The target was an archaeal protein containing a nitroreductase domain. Its binding site combined a helical surface of aliphatic and aromatic side chains, a lysine-rich stretch running into a loop, and further loops bearing arginines.

Target sequence: MRLQTAIDNRHSIREFEKRKVPKSVLKKLVNNAAKAPSASNAQPWRFYVISSSKKRDQIAAWTNETFKKIIKDKSPKKSNMKTKEIQRIAEKFYDNLGDAPNIILVYRKKERNEESYIRPNDISSVSAAVQNLILSAVEEKLGTCWVGTLKGSEKNLAKLLDIPSSHEIIASIIIGYPKKGSKVLLRKKKKLNEVLKFI

The starting design was an acidic, three-helix minibinder of 77 residues: GEFDLEKVLDDVAEIAEPLSEPFDVSEEDLTEYGLEVVEDRFLDEMEDSGGDPEAEFEEKEDEFREAVREVVDEVFN

Co-folded model of the target and the binder:
Amino acid sequence: MRLQTAIDNRHSIREFEKRKVPKSVLKKLVNNAAKAPSASNAQPWRFYVISSSKKRDQIAAWTNETFKKIIKDKSPKKSNMKTKEIQRIAEKFYDNLGDAPNIILVYRKKERNEESYIRPNDISSVSAAVQNLILSAVEEKLGTCWVGTLKGSEKNLAKLLDIPSSHEIIASIIIGYPKKGSKVLLRKKKKLNEVLKFI
Amino acid sequence: GEFDLEKVLDDVAEIAEPLSEPFDVSEEDLTEYGLEVVEDRFLDEMEDSGGDPEAEFEEKEDEFREAVREVVDEVFN
Repeated sequence: MRLQTAIDNRHSIREFEKRKVPKSVLKKLVNNAAKAPSASNAQPWRFYVISSSKKRDQIAAWTNETFKKIIKDKSPKKSNMKTKEIQRIAEKFYDNLGDAPNIILVYRKKERNEESYIRPNDISSVSAAVQNLILSAVEEKLGTCWVGTLKGSEKNLAKLLDIPSSHEIIASIIIGYPKKGSKVLLRKKKKLNEVLKFI
Repeated sequence: GEFDLEKVLDDVAEIAEPLSEPFDVSEEDLTEYGLEVVEDRFLDEMEDSGGDPEAEFEEKEDEFREAVREVVDEVFN
């Protein structure tokens, strides 16, 4: 697949077939992710690929619990019909993370007594690796979605997956084969002149 | 006493993030959602101010909407 085609075709996928992605394919994606540049060549990324259905379902349940708590605690006490519709759409996805059979958690490995600039550098480095992974998934005919609600579950994830305390979660990626007939949400992009200035 | 808009905007950002990531929810829809959060908190916190909280909210509504829009835009982009 040409690079431009992968970039053009990459969209967040939110409905998946339940069949698992082969381990060999997941390895290939992580290998491509690990070829990303990193600040000082630190390669701070640590990948945890979740293939166990039991662990996948537990993580999905925690994601759903976090989402429900946010809505309960912080939504207006009296919601109009539009607000209720928005909540219903989100509840449908978070019920089971669109049936995605695999989850890839990406951590950074913290340094002992690290300088304050290290964490932002590590976040940038991990993000570069994640983008490589996502584009590689398009070539393999896979869909991905970057899910942000797992930060509230970090202690639970550490216990479930035996994650060292030196590791901090940066990204949670759900991955699988896109469900046949599912619609892809095409997000409006800013015009180039809103994000580009020649100097 | 006084209404702490910045604290409420932090809550709006926290609500907007999980709603924006996977769905057919527009920035405009989330902006109005966030404005409902601000309104709910404003009316509740200013209930005993001695004035008319609904009228005060209406006077500031455009200002509140723009503040919410900025927060939602950062979450989307």

All structures and outcomes here reflect how a structure prediction model saw the interface, and none was measured in a laboratory. Substitutions were always in the binder, and each variant was built on and compared with the working design, the best one up to that point.

The first variant combined Phe23→Leu, Tyr33→Val, Glu36→Ser and Asp40→Thr, and it ranked far worse. Phe23, in the loop after helix 1, had rested against the target's Ile89, Ala90, Phe93 and Tyr94. On helix 2, Tyr33 had hydrogen-bonded to target Ser75 and Gln87, Glu36 to target Asn80 and Thr83, and Asp40 to the backbone of target Lys77. The variant could not be placed reliably, perhaps because the smaller side chains gave up too much contact at once.

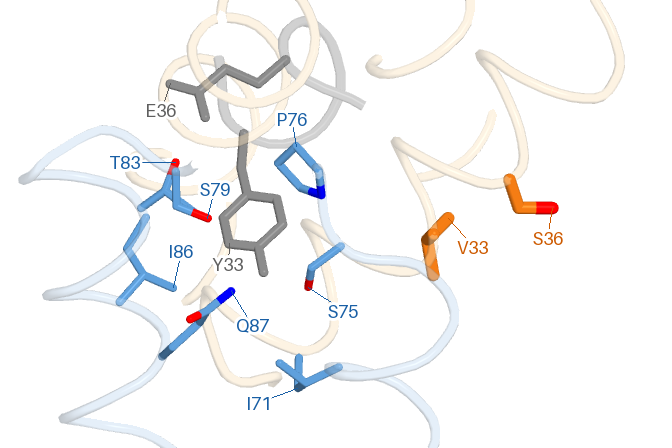
Tyr33→Val and Glu36→Ser are overlaid on the earlier pose near target Ser75, Thr83 and Gln87, with old side chains gray, new ones orange and target residues blue. In every panel, a dashed line is a polar contact in that particular model; the text follows the consensus of the predictions, so the two can differ.

Glu14→Pro, Leu19→Val, Val25→Ile and Glu36→His together were strongly disfavored by the calculation. On helix 1, Glu14 had formed a salt bridge with target Lys74, and Leu19 had touched target Phe67 and Ile86. No dependable binding mode emerged. Proline lacks the amide hydrogen that helices rely on and may have distorted helix 1, although its effect was not isolated.

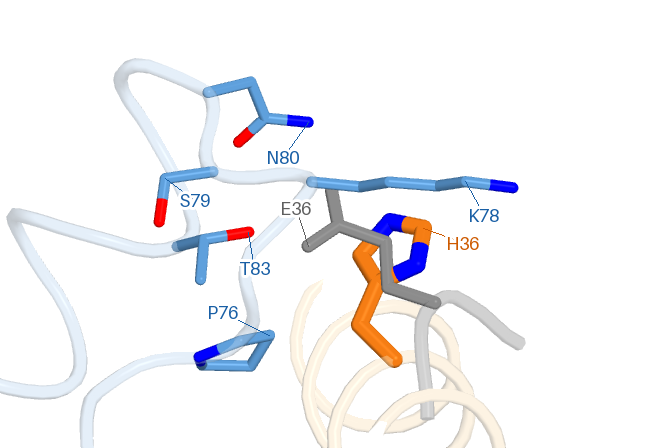
Glu36→His is shown beside target Pro76, Asn80 and Thr83.

With Pro18→Lys, Asp29→Ile, Tyr33→Phe and Val37→Leu, predicted binding was much weaker. The new arrangement was uncertain, but the old contacts suggested several costs. Lysine put a charge where Pro18 had met target Phe67 and Tyr94, isoleucine could not keep Asp29's salt bridge to target Lys82, and phenylalanine lacked Tyr33's hydrogen-bonding hydroxyl.

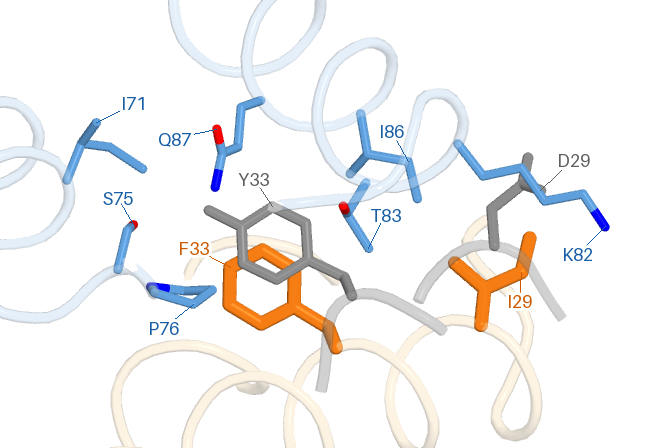
Tyr33→Phe and Asp29→Ile appear with target Ser75, Lys82, Ile86 and Gln87.

A variant carrying Leu30→Phe, Phe76→Tyr and Asn77→Gln ranked far worse. Leu30 had made no consistent target contact, while Phe76 and Asn77 had only grazed the target's Arg187 and Lys190, respectively. Such marginal contacts did not explain why the complex was no longer confidently modelled.

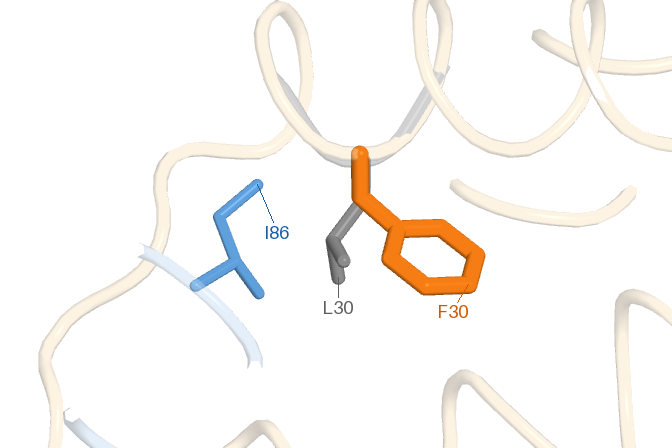
Leu30→Phe is superimposed on the earlier pose next to target Ile86.

Leu19→Phe, Pro22→Asn, Asp24→Trp and Glu36→Tyr were predicted to diminish binding. In the binder's loop, Pro22 had contacted target Arg14 and Phe93, and Asp24 had lain against target Leu185. The added rings may have been hard to accommodate, but the binder's position was too uncertain to tell.

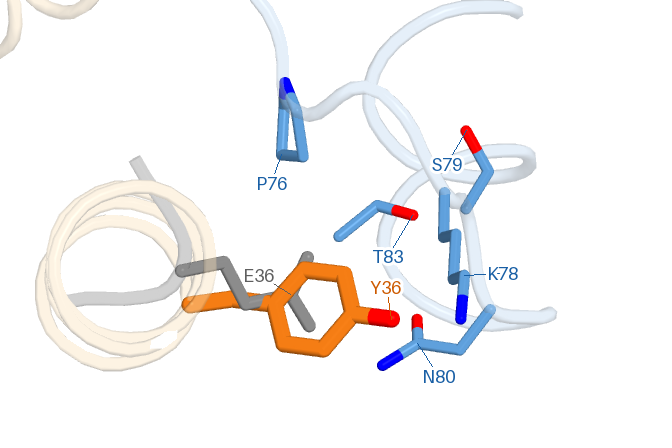
Glu36→Tyr is drawn among target Pro76, Lys78, Asn80 and Thr83.

Val25→Tyr alone left the ranking about the same. The tyrosine leaned on target Ile86 just as valine had, while the binder's Asp40 lost its hydrogen bond to the backbone of target Lys77. This loop position seemed to accept a ring without profiting from it, and the substitution was not kept.

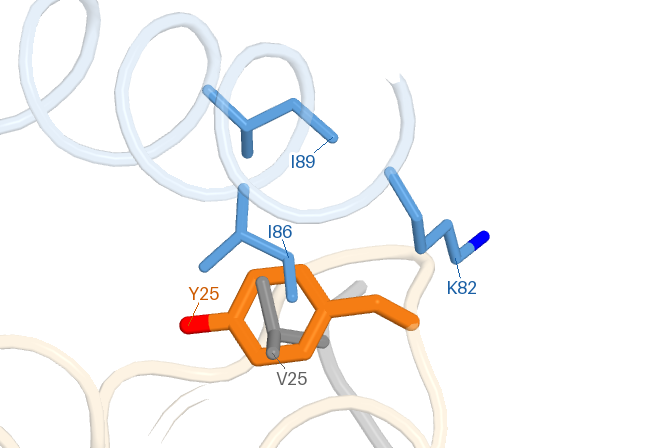
Val25→Tyr is seen with target Kace82, Ile86 and Ile89, the old binder overlaid on the new pose.

Phe76→Tyr, on its own, was predicted to bind far worse. This helix 3 residue had only brushed target Arg187, yet adding a hydroxyl left no trustworthy pose. The contacts offered no explanation, though a polar group might have disturbed the binder's own core. This substitution could also have been enough to account for the earlier variant that contained it.

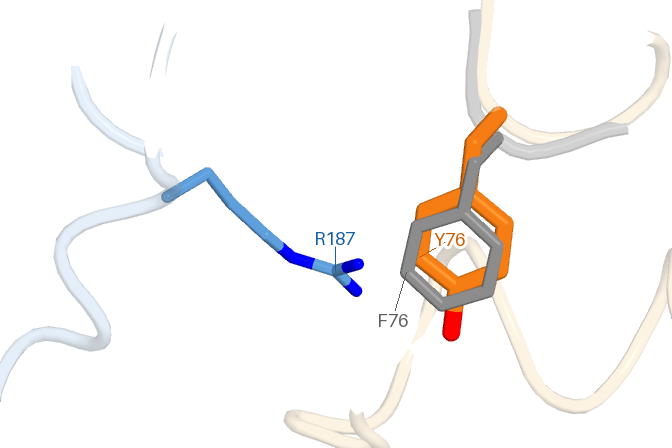
Phe76→Tyr is placed on the earlier pose beside target Arg187.

Pro18→Ile, in helix 1, ranked better. Isoleucine retained the contacts with target Phe67 and Thr149 and the backbone hydrogen bond to target Tyr94, and it traded packing against that tyrosine for the target's Ile70 and Ile71. The binder's Val25 also gained a backbone hydrogen bond to target Arg187. A larger nonpolar side chain probably covered this hydrophobic patch more fully, and removing proline may have helped the helix. This variant became the working design.

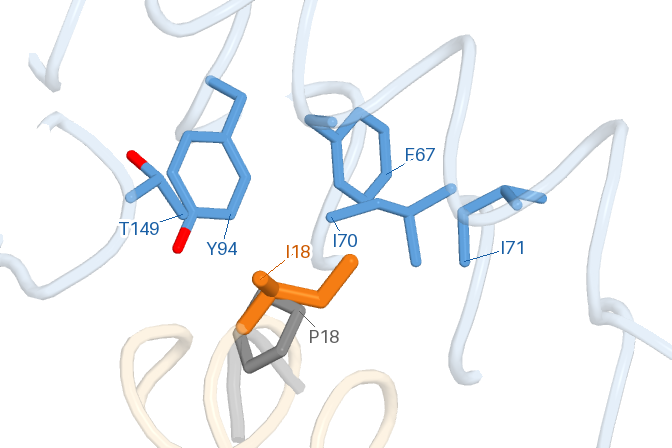
Pro18→Ile is shown with target Phe67, Ile70, Ile71, Tyr94 and Thr149.

Ile18→Val, Asp44→Glu, Glu61→Lys and Val75→Ile left predicted binding essentially unchanged. Val18 stayed on the same patch, touching target Tyr94 in place of Ile71, and Glu44 preserved the salt bridge to target Lys77. Binder positions 61 and 75 had no persistent target contact before or after. The interface chemistry was largely conserved, and none of these substitutions was carried forward.

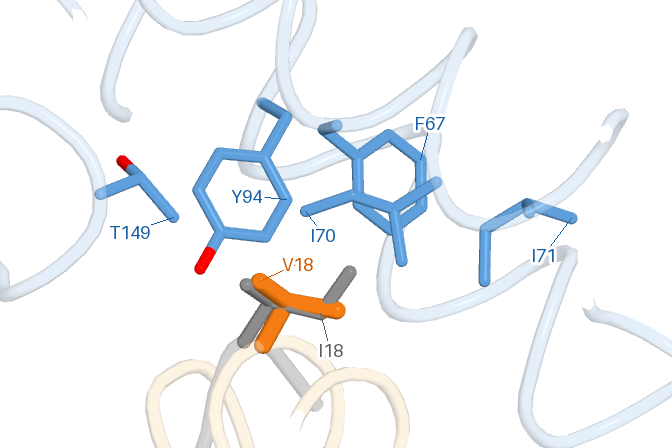
Ile18→Val appears among target Phe67, Ile70, Ile71 and Tyr94.

The calculation disfavored the combination of Asp11→Glu, Asp73→Asn and Asn77→Ala. Glu11 still touched target Lys74 but no longer formed the salt bridge, and the binder's Ile18 shifted from target Ile71 to Tyr94. Since positions 73 and 77 had little contact in the working design, the lost bridge was a plausible cause, suggesting that side-chain length mattered along with charge.

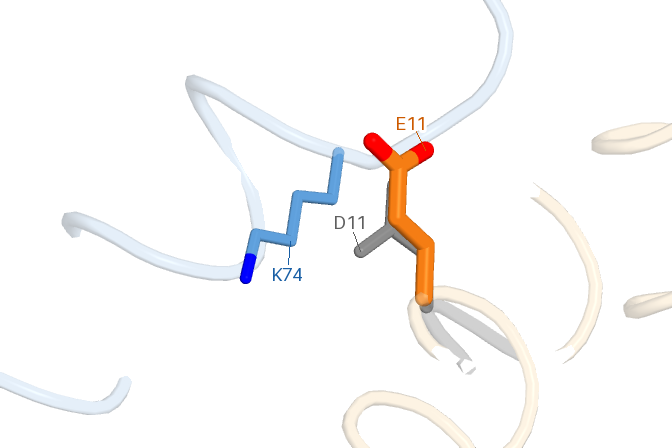
Asp11→Glu is drawn next to target Lys74.

Glu14→Trp, Glu21→Lys, Phe23→Glu and Asp29→Lys together ranked far worse. Glu14 and Asp29 had paired with the target's Lys74 and Lys82, and the backbone of Glu21 had bonded to target Arg14. Phe23 made only glancing contacts in this working design. No convincing complex was found, possibly because salt bridges were removed while lysines were brought toward an already positive surface.

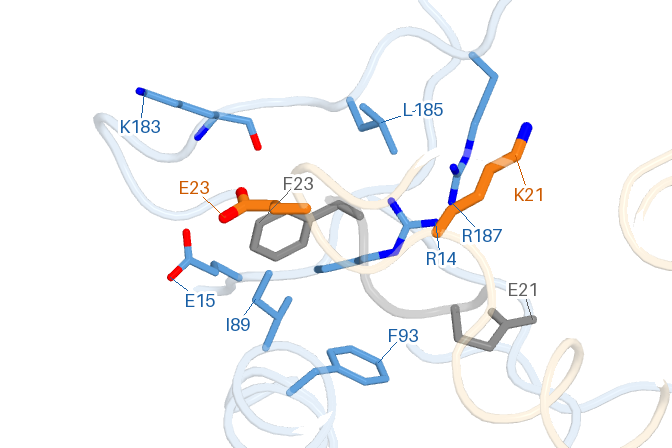
Phe23→Glu and Glu21→Lys are overlaid on the earlier pose near target Arg14, Phe93, Leu185 and Arg187.

Predicted binding was weaker with the single substitution Asp11→Asn. Asparagine, similar in size but neutral, stayed against target Lys74 without a salt bridge. The binder's Arg41 also lost its hydrogen bond to that lysine's backbone, Val25 lost its bond to target Arg187, and Ile18 again moved from target Ile71 to Tyr94. The result supported a role for the charge pair at position 11.

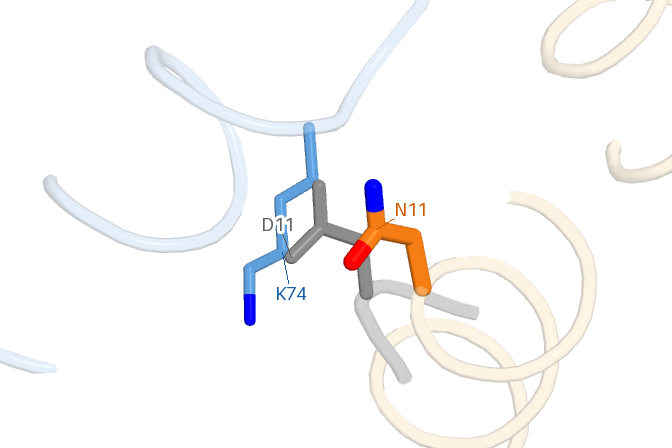
Asp11→Asn is shown alongside target Lys74.

Glu21→Tyr ranked about level with the working design. This loop residue exchanged its backbone hydrogen bond to target Arg14 and its contact with target Val147 for packing against target Gly148, and Val25's bond to target Arg187 disappeared. The new packing may have offset the losses. Glu21 was retained.

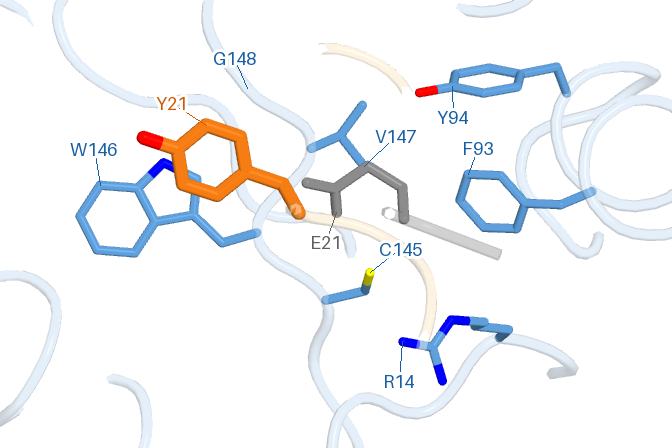
Glu21→Tyr appears with target Arg14, Tyr94, Val147 and Gly148.

A variant with Ile18→Leu, Pro22→Asp, Tyr33→Phe and Asp73→Tyr was predicted to bind much worse. Its placement was unreliable, so the cause could only be inferred. Aspartate introduced a charge where Pro22 had lain against target Tyr94, and position 33 again lost the hydroxyl suited to bonding with target Ser75 and Gln87.

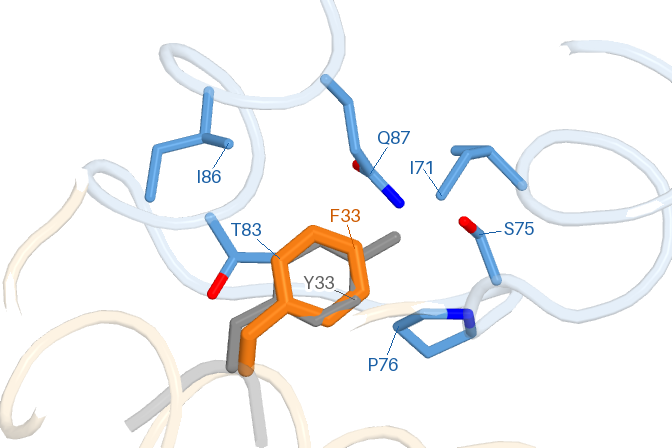
Tyr33→Phe is drawn with target Ser75, Thr83, Ile86 and Gln87.

Pro22→Trp, Phe23→Asp, Asp40→Tyr and Asn77→Thr were heavily disfavored by the calculation. Bulky rings replaced Pro22, which had contacted target Tyr94, and Asp40, which had sat against target Pro76 and Lys77. Crowding or the loss of an acid beside a lysine could have contributed, but no well-defined pose was available to distinguish them.

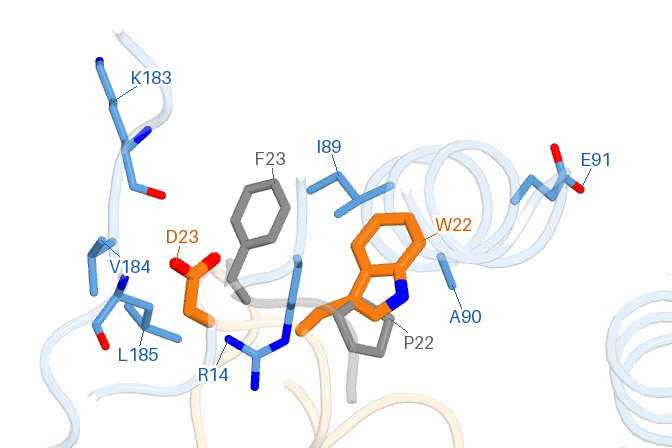
Pro22→Trp and Phe23→Asp are superimposed on the earlier pose by target Arg14, Ile89, Ala90 and Leu185.

Ile18→Trp, Pro22→Phe and Phe23→Pro together ranked far better. Trp18 gave up target Ile71 but spread onto the target's Thr63, Thr66 and Tyr94 while keeping Phe67, Ile70 and Thr149. Where Pro22 had met only target Tyr94, Phe22 also reached the target's Arg14, Ile89, Ala90 and Phe93, much of the surface that Phe23 had covered in the starting design. Pro23 settled against target Arg14, Leu185 and Arg187. The aromatic rings probably buried more nonpolar surface, and proline may have stiffened the loop, but their shares could not be separated. All three entered the working design.

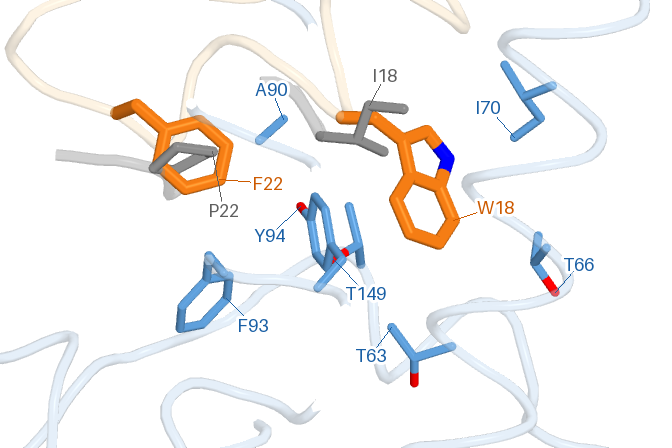
Ile18→Trp and Pro22→Phe are shown with target Thr63, Thr66, Ile70, Phe93 and Tyr94.

Ile15→Leu, Glu17→Lys, Glu21→Gln and Asp24→Glu were predicted to boost binding. Leu15 added target Ile70 to the existing contact with target Lys74. Gln21 kept the backbone bond to target Arg14 and made new hydrogen bonds to the target's Arg14 and Tyr94, while a backbone bond to target Arg187 passed from binder position 21 to Phe22. Lys17 and Glu24 contacted the same residues as their predecessors, and some packing was lost at binder positions 19, 23 and 29. The new hydrogen bonds and leucine contact were plausible contributors, though neither was isolated. All four substitutions were kept.

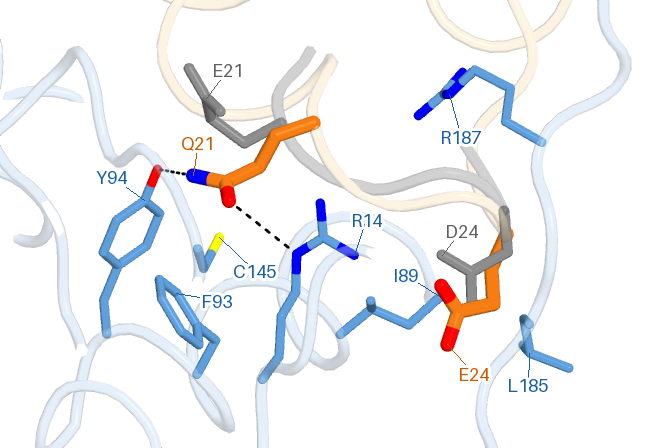
Glu21→Gln and Asp24→Glu appear with target Arg14, Ile89, Tyr94, Leu185 and Arg187.

That variant was the best overall, ranking far better than the starting design with a confidently predicted interface. Relative to the start, it carried Leu15, Lys17, Trp18, Gln21, Phe22, Pro23 and Glu24.

Final sequence: GEFDLEKVLDDVAELAKWLSQFPEVSEEDLTEYGLEVVEDRFLDEMEDSGGDPEAEFEEKEDEFREAVREVVDEVFN

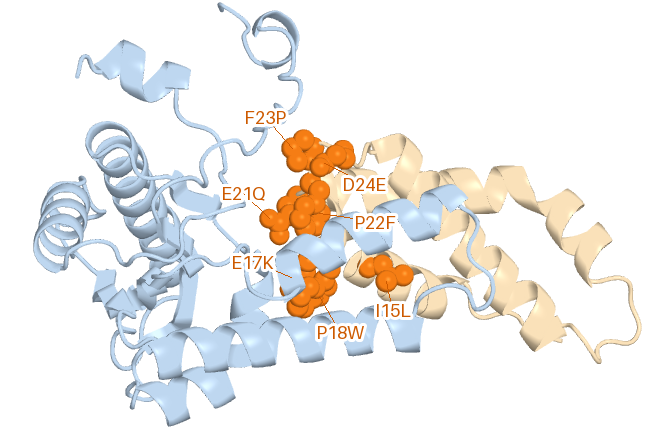
The whole final complex is shown with the target pale blue, the binder pale orange and the side chains that differ from the start as orange spheres.

Against this target, the predictions favored a hydrophobic center flanked by acids. Binder position 18 suited a nonpolar side chain against target Phe67 and Ile70: isoleucine helped on its own, and tryptophan ranked higher still in company with Pro23 and with Phe22, which covered target Phe93 and Tyr94. The best design added leucine at 15 and a hydrogen-bonding amide at 21, with its loop backbone engaging target Arg14 and Arg187.

Around that center, it kept Asp11 and Glu14 paired with target Lys74, Asp29 with target Lys82 and Asp44 with target Lys77, along with hydrogen bonds from the binder's Tyr33, Glu36 and Asp40. The clearest substitutions to avoid were Asp11→Asn and Phe76→Tyr, each disfavored alone. The predictions also went against every variant that replaced Glu14, Asp29, Tyr33, Glu36 or Asp40, although those residues were only ever changed in combination with others.